The target is a coiled coil domain-containing protein from the FCB group, possibly a single domain of it.

Target sequence: MDDRQDYLAKLQSQKDVWQAQLAQLQVQADTQDEQNRDAYYEMIDNLQKMLGNFNEKFDALKKSVEDDSWKDVKKEMEELLKATNDAFGTVTARFKSELSD

Starting nanobody, numbered sequentially along the chain: QVQLVESGGGSVQPGGSLRLSCVVSGYTSNNRYVGWFRQVPGKGLEWVSGILVEKGATYYADSVKGRFTISQDNAKNTVYLQMNSLKPEDTAMYYCAAVLIGTYRRRGYPYWGKGTQVTVSS

Predicted starting complex, target first:
């Protein structure tokens, strides 16, 4: 089994989770009253930018022609993975806290 | 223009089952998220379950895992929510909403249905 292909599959699965979370947050933000809506959309906009950057690095990893270099990209991907997970977790928790009741 | 129509709501006793349907019309792509949300009057909207239609990936709130199943029939442009082992706390108006993947606007509007009522009581 190709370690690089396994890693790409793991990252693709994580990207799908984030895409679904982003869509869920967009739906939830749409339910906010006018005075709160901009703050929620700003958080969503920041998540979209982080996901966009992750997608660019992911695409670069998929297109790499040098097998040895992919492990250096993997380290950068792991740091970005953690940062993006932390951001989605923070925003999701804030939406849950402020939207309950 | 995209329209979502929910159906399948009703009254059941605790432990019962219902299957909700969300028919999506007027769409141009399978690259979308469809989610089920519920609301009790006077309470906030609660996310229940969602599906990425193109990939078929499914997601559930902890409160419904193991009891509810989201699925789809793309030939009928329909997303389903099978609700088993229903409890009184599942009583709510259930809405489906759709978001097109890859088209984000700051005031981007999900497409919403009008809702279908689920009531669980003895």
């Amino acid at each position: 089994m190709d370690d690089r292909q396994d890693y790409l599959a793991k990252l693709q699965s994580q990207k799908d989770v984030w895409q679904a979370q982003l869509a869920q947050l967009q739906v939830q933000a749409d339910t906010q009253d006018e005075q709160n809506r901009d703050a929620y959309y700003e958080m969503i906009d920041n998540l979209q930018k982080m996901l966009g950057n992750f997608n660019e690095k992911f695409d670069a990893l998929k297109k790499s022609v040098e097998d040895d270099s992919w492990k250096d990209v993997k380290k950068e991907m792991e740091e970005l993975l953690k940062a993006t997970n932390d951001a989605f977790g923070t925003v999701t928790a804030r939406f849950k806290s402020e939207l309950s009741d | 223009q995209v329209q979502l129509v929910e159906s399948g709501g009703g009254s059941v006793q605790p432990g019962g089952s219902l299957r909700l349907s969300c028919v999506v019309s007027g769409y141009t792509s399978n690259n979308r998220y469809v989610g089920w949300f519920r609301q009790v009057p006077g309470k906030g909207l609660e996310w229940v379950s969602g599906i990425l239609v193109e990939k078929g990936a499914t997601y559930y709130a902890d409160s419904v895992k193991g009891r509810f199943t989201i699925s789809q029939d793309n030939a009928k442009n329909t997303v389903y929510l099978q609700m088993n082992s229903l409890k009184p706390e599942d009583t709510a108006m259930y809405y489906c909403a759709a978001v097109l993947i890859g088209t984000y606007r700051r005031r981007g509007y999900p497409y919403w249905g009008k809702g279908t009522q689920v009531t669980v009581s003895s």

The structures and the effects on binding described here all come from computation, and none has been measured.

The first step makes the edit I101→V in the binder's CDR3, and predicted affinity is lower. I101 lies against the target's Q19, whereas valine, one carbon shorter, only grazes it. The pose shifts, and although the binder's F37 picks up the target's Q24 and its P110 picks up Q26, these gains do not compensate. The extra reach of isoleucine seems to matter here, so I101 stays.

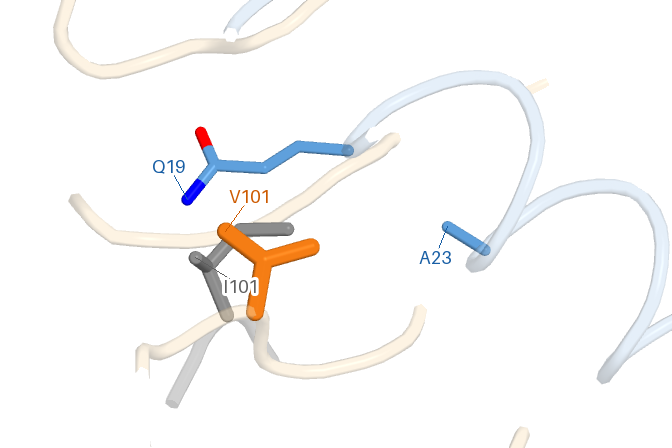
The edit I101→V beside the target's Q19 and A23, with the old side chain in gray, the new one in orange and target residues in blue. The close-ups each come from a single predicted structure, whose polar contacts are dashed; the text goes by what most predictions agree on, which may be fewer bonds.

With L52→V, in CDR2, the modelled interface deteriorates. Leucine covers the target's D16 and A20, one helical turn apart. Valine is also hydrophobic, but it branches closer to the backbone and appears too short to span that turn: it loses D16 and keeps only a faint contact with A20.

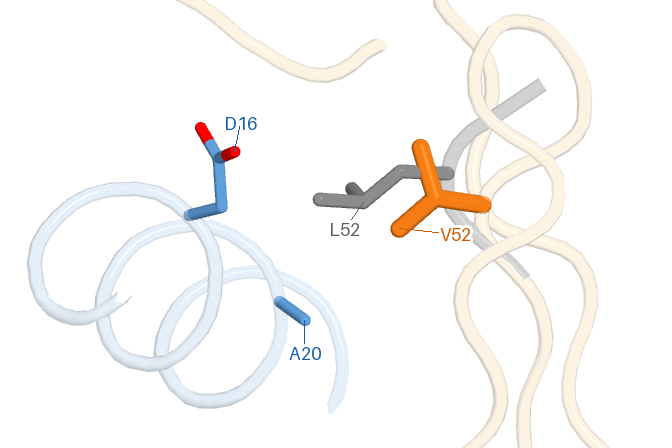
The edit L52→V with the target's D16 and A20.

L52→T, at the same position, gives a poorer predicted binder than the parent sequence. Threonine has roughly the shape of valine and likewise gives up the target's D16 while just brushing A20. Its hydroxyl finds no steady partner, and a new contact between the binder's P110 and the target's Q26 is not enough to offset the loss. The shared result of the two short side chains points to reach as the problem, and leucine is retained.

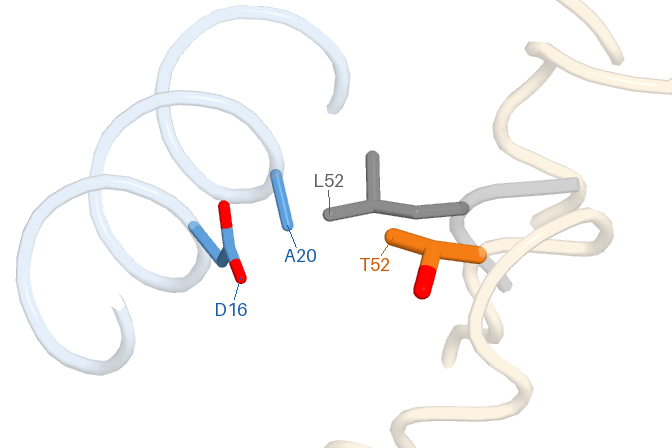
The edit L52→T with the target's D16 and A20.

The next step combines V53→G in CDR2 with Y109→N in CDR3, and predicted affinity is essentially unchanged. Neither original residue has a steady contact with the target. G53 has none either, and N109 only skims the target's Q26 and Y41. Elsewhere, the binder's L52 gains the target's Q19, while its K55 loses both packing and a salt bridge with D16. These changes may offset each other, and neither edit is kept.

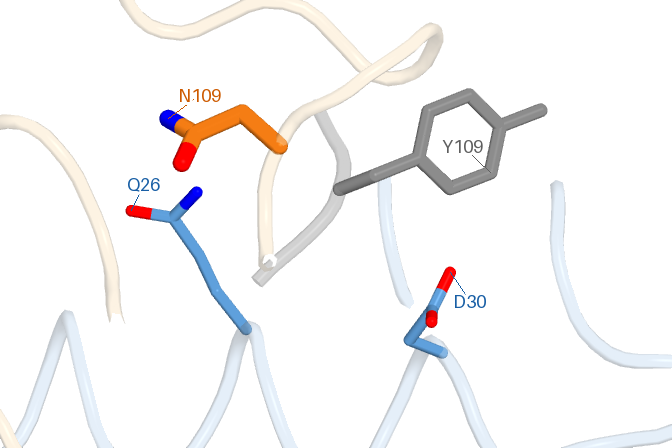
The edit Y109→N with the target's Q26 and D30.

Y33→H, in CDR1, is expected to hurt binding severely. The tyrosine lies across the target's A20, A23 and Q24, where the small alanine side chains leave room for a broad ring to settle against the helix. With histidine the complex cannot be placed reliably, so there are no new contacts to compare. A smaller, more polar ring is plausibly a poor cover for this patch.

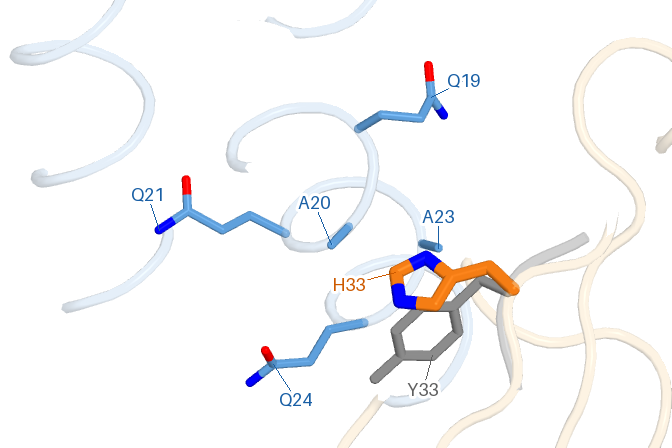
The edit Y33→H, with the variant laid onto the parent's pose, near the target's Q19, A20, Q21, A23 and Q24.

Pairing Y59→H in CDR2 with Y109→R in CDR3 leaves the modelled interface about as good as before. At this position histidine preserves tyrosine's packing on the target's V17 and A20. R109 forms a salt bridge with the target's D30, but also comes close to the target's R37, whose like charge may cancel the benefit. There are further gains at the target's Q19 and Q26, while the binder's K55 stops packing against D16. A new salt bridge evidently does not guarantee a net gain, and the starting nanobody remains the parent sequence.

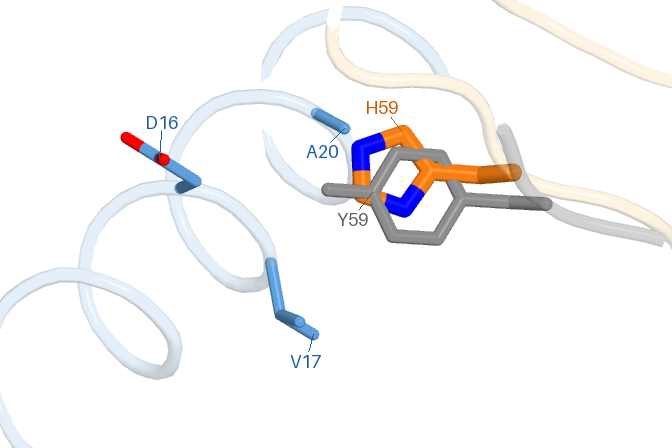
The edit Y59→H with the target's D16, V17 and A20.

I101→S together with R107→Y, both in CDR3, yields a much poorer predicted binder. In the parent sequence, I101 rests on the target's Q19 and R107 is in slight contact with the target's Y41. The variant has no dependable pose. Shrinking I101 to a small polar residue is a reasonable suspect, given the earlier result with valine, but the effect of the new tyrosine cannot be separated from it.

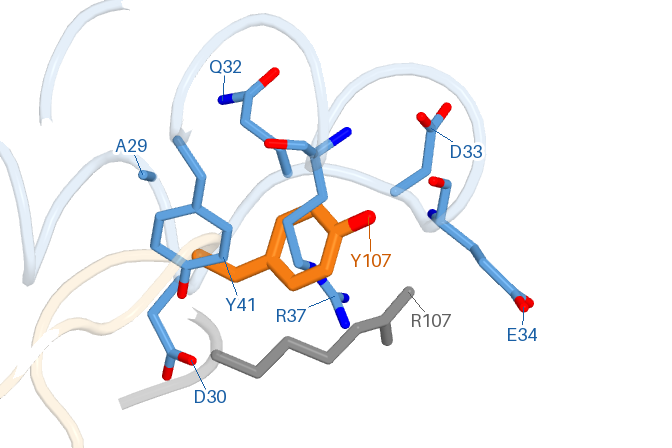
The edit R107→Y, with the variant laid onto the parent's pose, near the target's A29, D30, Q32, D33, E34, R37 and Y41.

After R105→I, also in CDR3, predicted affinity is higher. Arginine makes no steady contact with the target, whereas isoleucine packs against its Q26, Y41, I44 and Q48 and forms backbone hydrogen bonds to both glutamines. The surrounding loop engages too: the binder's T103 and G108 make backbone hydrogen bonds to the target's Q48 and Q26, respectively, and its R106 forms a salt bridge with the target's D45. A compact hydrophobic side chain probably suits the nonpolar surface of Y41 and I44 better than a flexible, charged one, and may anchor the loop. This variant becomes the parent sequence.

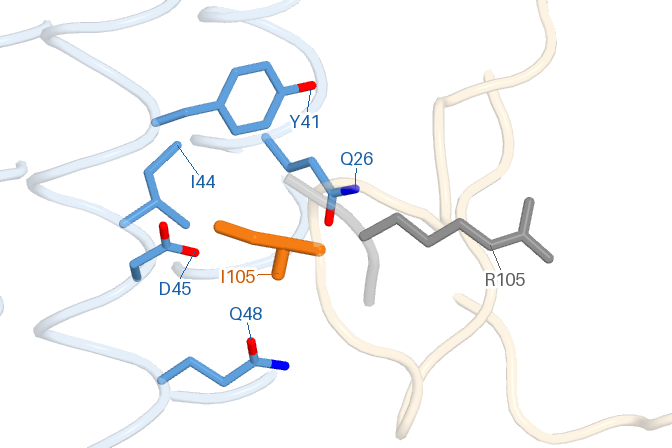
The edit R105→I with the target's Q26, Y41, I44, D45 and Q48.

I105→F makes the modelled interface deteriorate relative to this new parent. Phenylalanine still packs on the target's Q26 and Q48 and keeps the backbone hydrogen bond to Q26, but it loses Y41, I44 and the hydrogen bond to Q48. Hydrophobicity alone is therefore unlikely to be enough: the flat ring seems not to fit where the branched side chain does. Isoleucine stays.

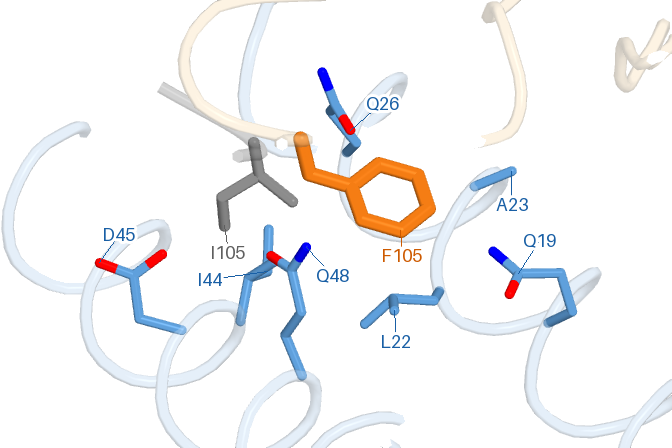
The edit I105→F with the target's Q19, L22, A23, Q26, I44, D45 and Q48.

Back in CDR2, L52→F lowers predicted affinity sharply. Leucine's contacts with the target's D16 and A20 give way to a complex with no reliable arrangement. Smaller residues have already fallen short here, and this result suggests an upper limit as well, with a rigid ring hard to accommodate against the helix.

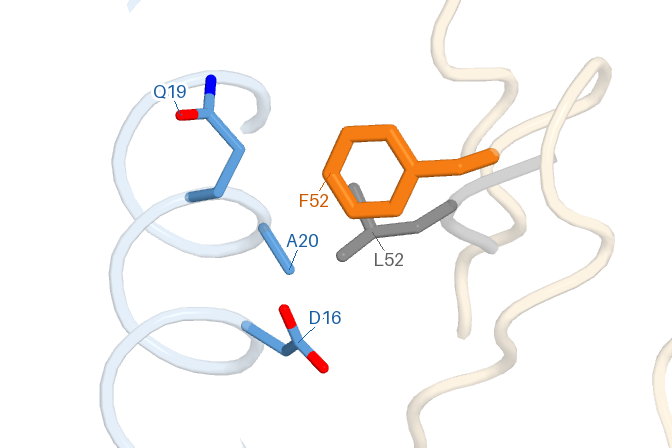
The edit L52→F with the target's D16, Q19 and A20.

G56→D in CDR2, made along with Y109→D in CDR3, produces a better predicted binder. Position 56 has no steady target contact before or after. Y109 lightly touches the target's Q26 and D30, and D109 retains only the light touch on Q26. The contacts do not explain the gain, and neither edit can be credited alone. Both pass into the parent sequence.

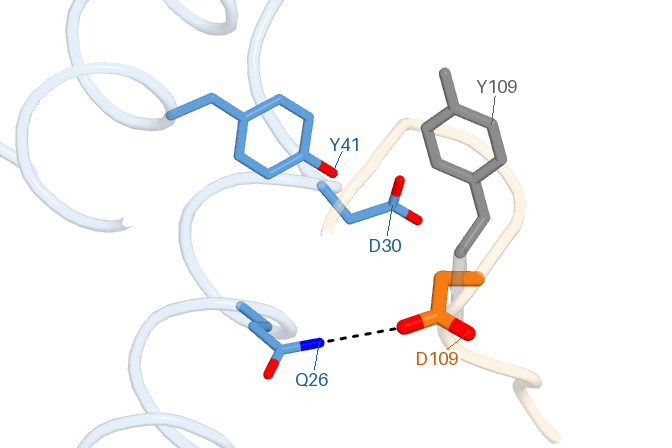
The edit Y109→D with the target's Q26, D30 and Y41.

The CDR3 edit R107→L has no clear effect on predicted affinity. In the current parent, arginine packs against the target's Y41, while leucine makes no steady contact. That packing thus appears dispensable, but the edit offers no advantage and R107 remains.

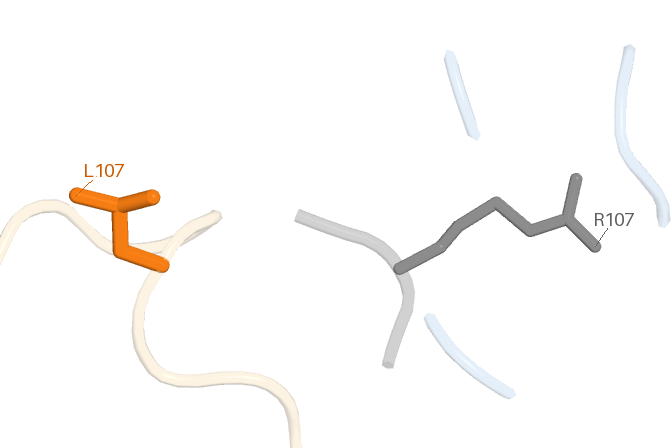
The edit R107→L, with the old binder laid onto the new pose and no target residue close enough to be drawn.

With T103→V and D109→G, both in CDR3, the modelled interface holds about level. Threonine and valine, similar in shape, each make only glancing contact with the target's Q48, and glycine gives up aspartate's marginal contact with Q26. Both side chains seem peripheral, and the result hints that an acid at position 109 is not essential. The parent sequence is unchanged.

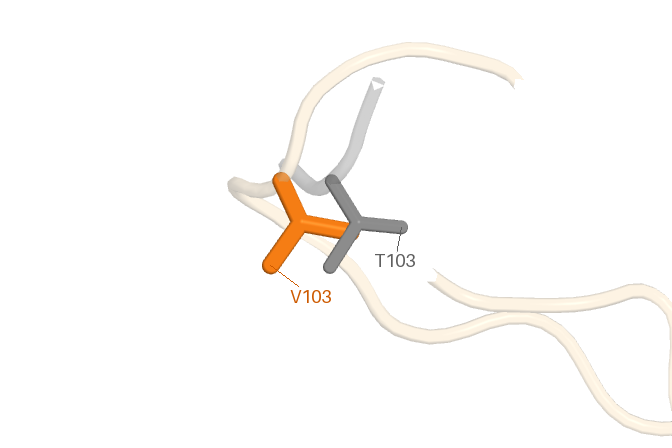
The edit T103→V, with no target residue close enough to be drawn.

L52→Y is expected to hurt binding a great deal. Tyrosine still packs on the target's D16, but it lies against Q19 in place of A20, and the binder's nearby K55 loses its salt bridge with D16. The ring appears to sit away from leucine's site and to disturb its neighbour. With both smaller and both aromatic replacements faring worse, position 52 seems to select closely for size and shape.

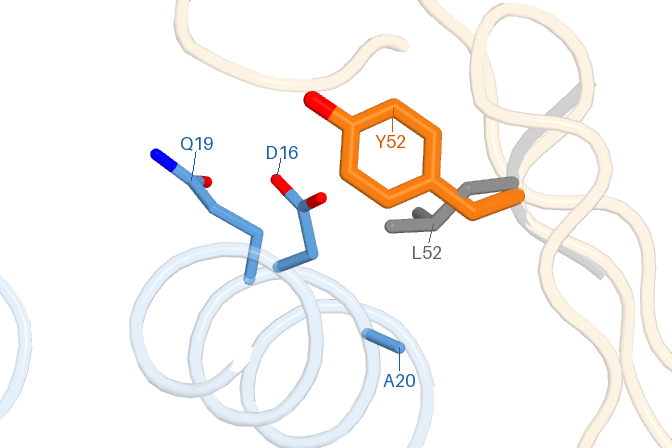
The edit L52→Y with the target's D16, Q19 and A20.

When V99→A and G108→Q are made together in CDR3, predicted affinity is far lower. V99 packs against the target's A23 and Q26, while alanine scarcely reaches A23. Position 108 trades a faint contact with the target's D30 for an equally faint one with Q26. The binder's I105, though unedited, loses its packing on the target's Q26, Y41 and I44. Removing support at position 99 or adding a side chain at position 108 could each reshape the loop, and this step cannot tell them apart. Both edits are dropped.

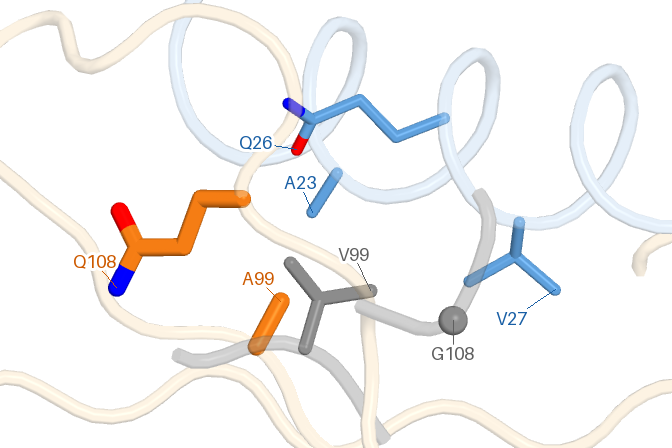
The edits V99→A and G108→Q with the target's A23, Q26 and V27.

The modelled interface improves with P110→G, near the end of CDR3. Proline packs against the target's Q26, V27 and D30, and glycine replaces this packing with a backbone hydrogen bond to D30. The binder's G108 gains a backbone hydrogen bond to D30 too, while its W112 loses a hydrogen bond to that residue. The binder's V99 also gains packing on the target's V27, and its F37 on Q28. Unlike proline, glycine has a backbone NH to donate and great freedom to turn, which probably lets the loop settle around the aspartate. The edit joins the parent sequence.

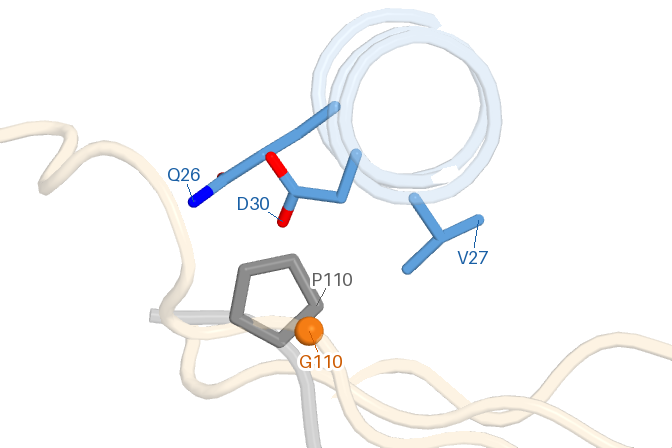
The edit P110→G with the target's Q26, V27 and D30.

Combining K55→T in CDR2 with I105→S in CDR3 gives a far poorer predicted binder. K55 packs against the target's D16 and forms a salt bridge with it, whereas the short, neutral threonine hardly meets it. I105 by now contacts the target's L22, Q26, Y41, I44 and Q48, and serine keeps only a trace of contact with Q26. The binder's R107 loses its packing on the target's Y41, and backbone hydrogen bonds from its L45 and G108 to the target's S100 and D30 disappear. New contacts by the binder's Y104 and R106 do not make up for this. The loss of hydrophobic packing at position 105 is a likely cause, although the share due to each edit is unknown.

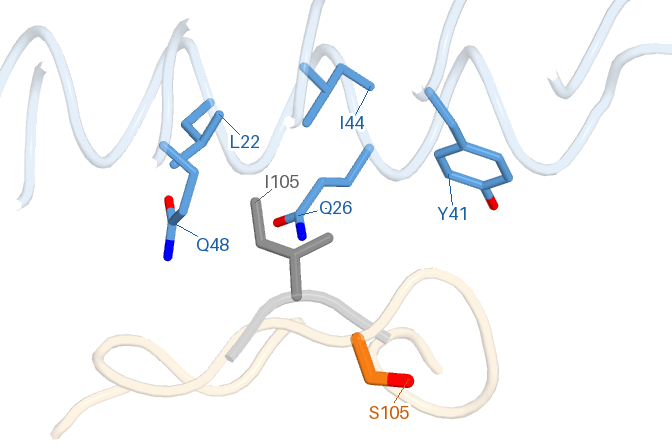
The edit I105→S with the target's L22, Q26, Y41, I44 and Q48.

The best design overall carries G56→D, R105→I, Y109→D and P110→G. It is a far better predicted binder than the starting nanobody, and its interface is modelled with confidence.

Final sequence: QVQLVESGGGSVQPGGSLRLSCVVSGYTSNNRYVGWFRQVPGKGLEWVSGILVEKDATYYADSVKGRFTISQDNAKNTVYLQMNSLKPEDTAMYYCAAVLIGTYIRRGDGYWGKGTQVTVSS

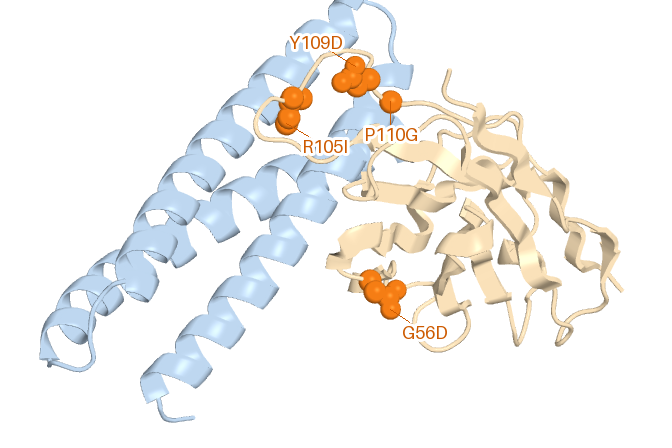
The whole final complex, with the target in pale blue, the binder in pale orange and the side chains that differ from the start as orange spheres.

For this target, the predictions favor close, mostly nonpolar coverage of the helical face from D16 to T31. On the binder, that means a broad tyrosine ring at position 33 over the target's A20, A23 and Q24, leucine at 52 across D16 and A20, and isoleucine at 101 to reach Q19. The binder's K55 pairs with the target's D16, and its V99 rests on A23, Q26 and V27, though neither is tested alone. The framework residues F37, W47 and W112, never edited, cover the target's Q24, V27, Q28 and T31. In CDR3, the favored residues are a branched hydrophobic isoleucine at 105, set among the target's L22, Q26, Y41, I44 and Q48, and a glycine at 110 that, with G108, offers backbone hydrogen bonds to the target's D30.

Binder position 109 appears tolerant, as do the particular replacements V53→G, Y59→H, T103→V and R107→L, although most of these come in pairs. The predictions argue against short or aromatic residues at 52, histidine at 33, a shorter side chain at 101, arginine or phenylalanine at 105, and proline at 110. They also caution against edits that pull I105 away from the target's Y41 and I44.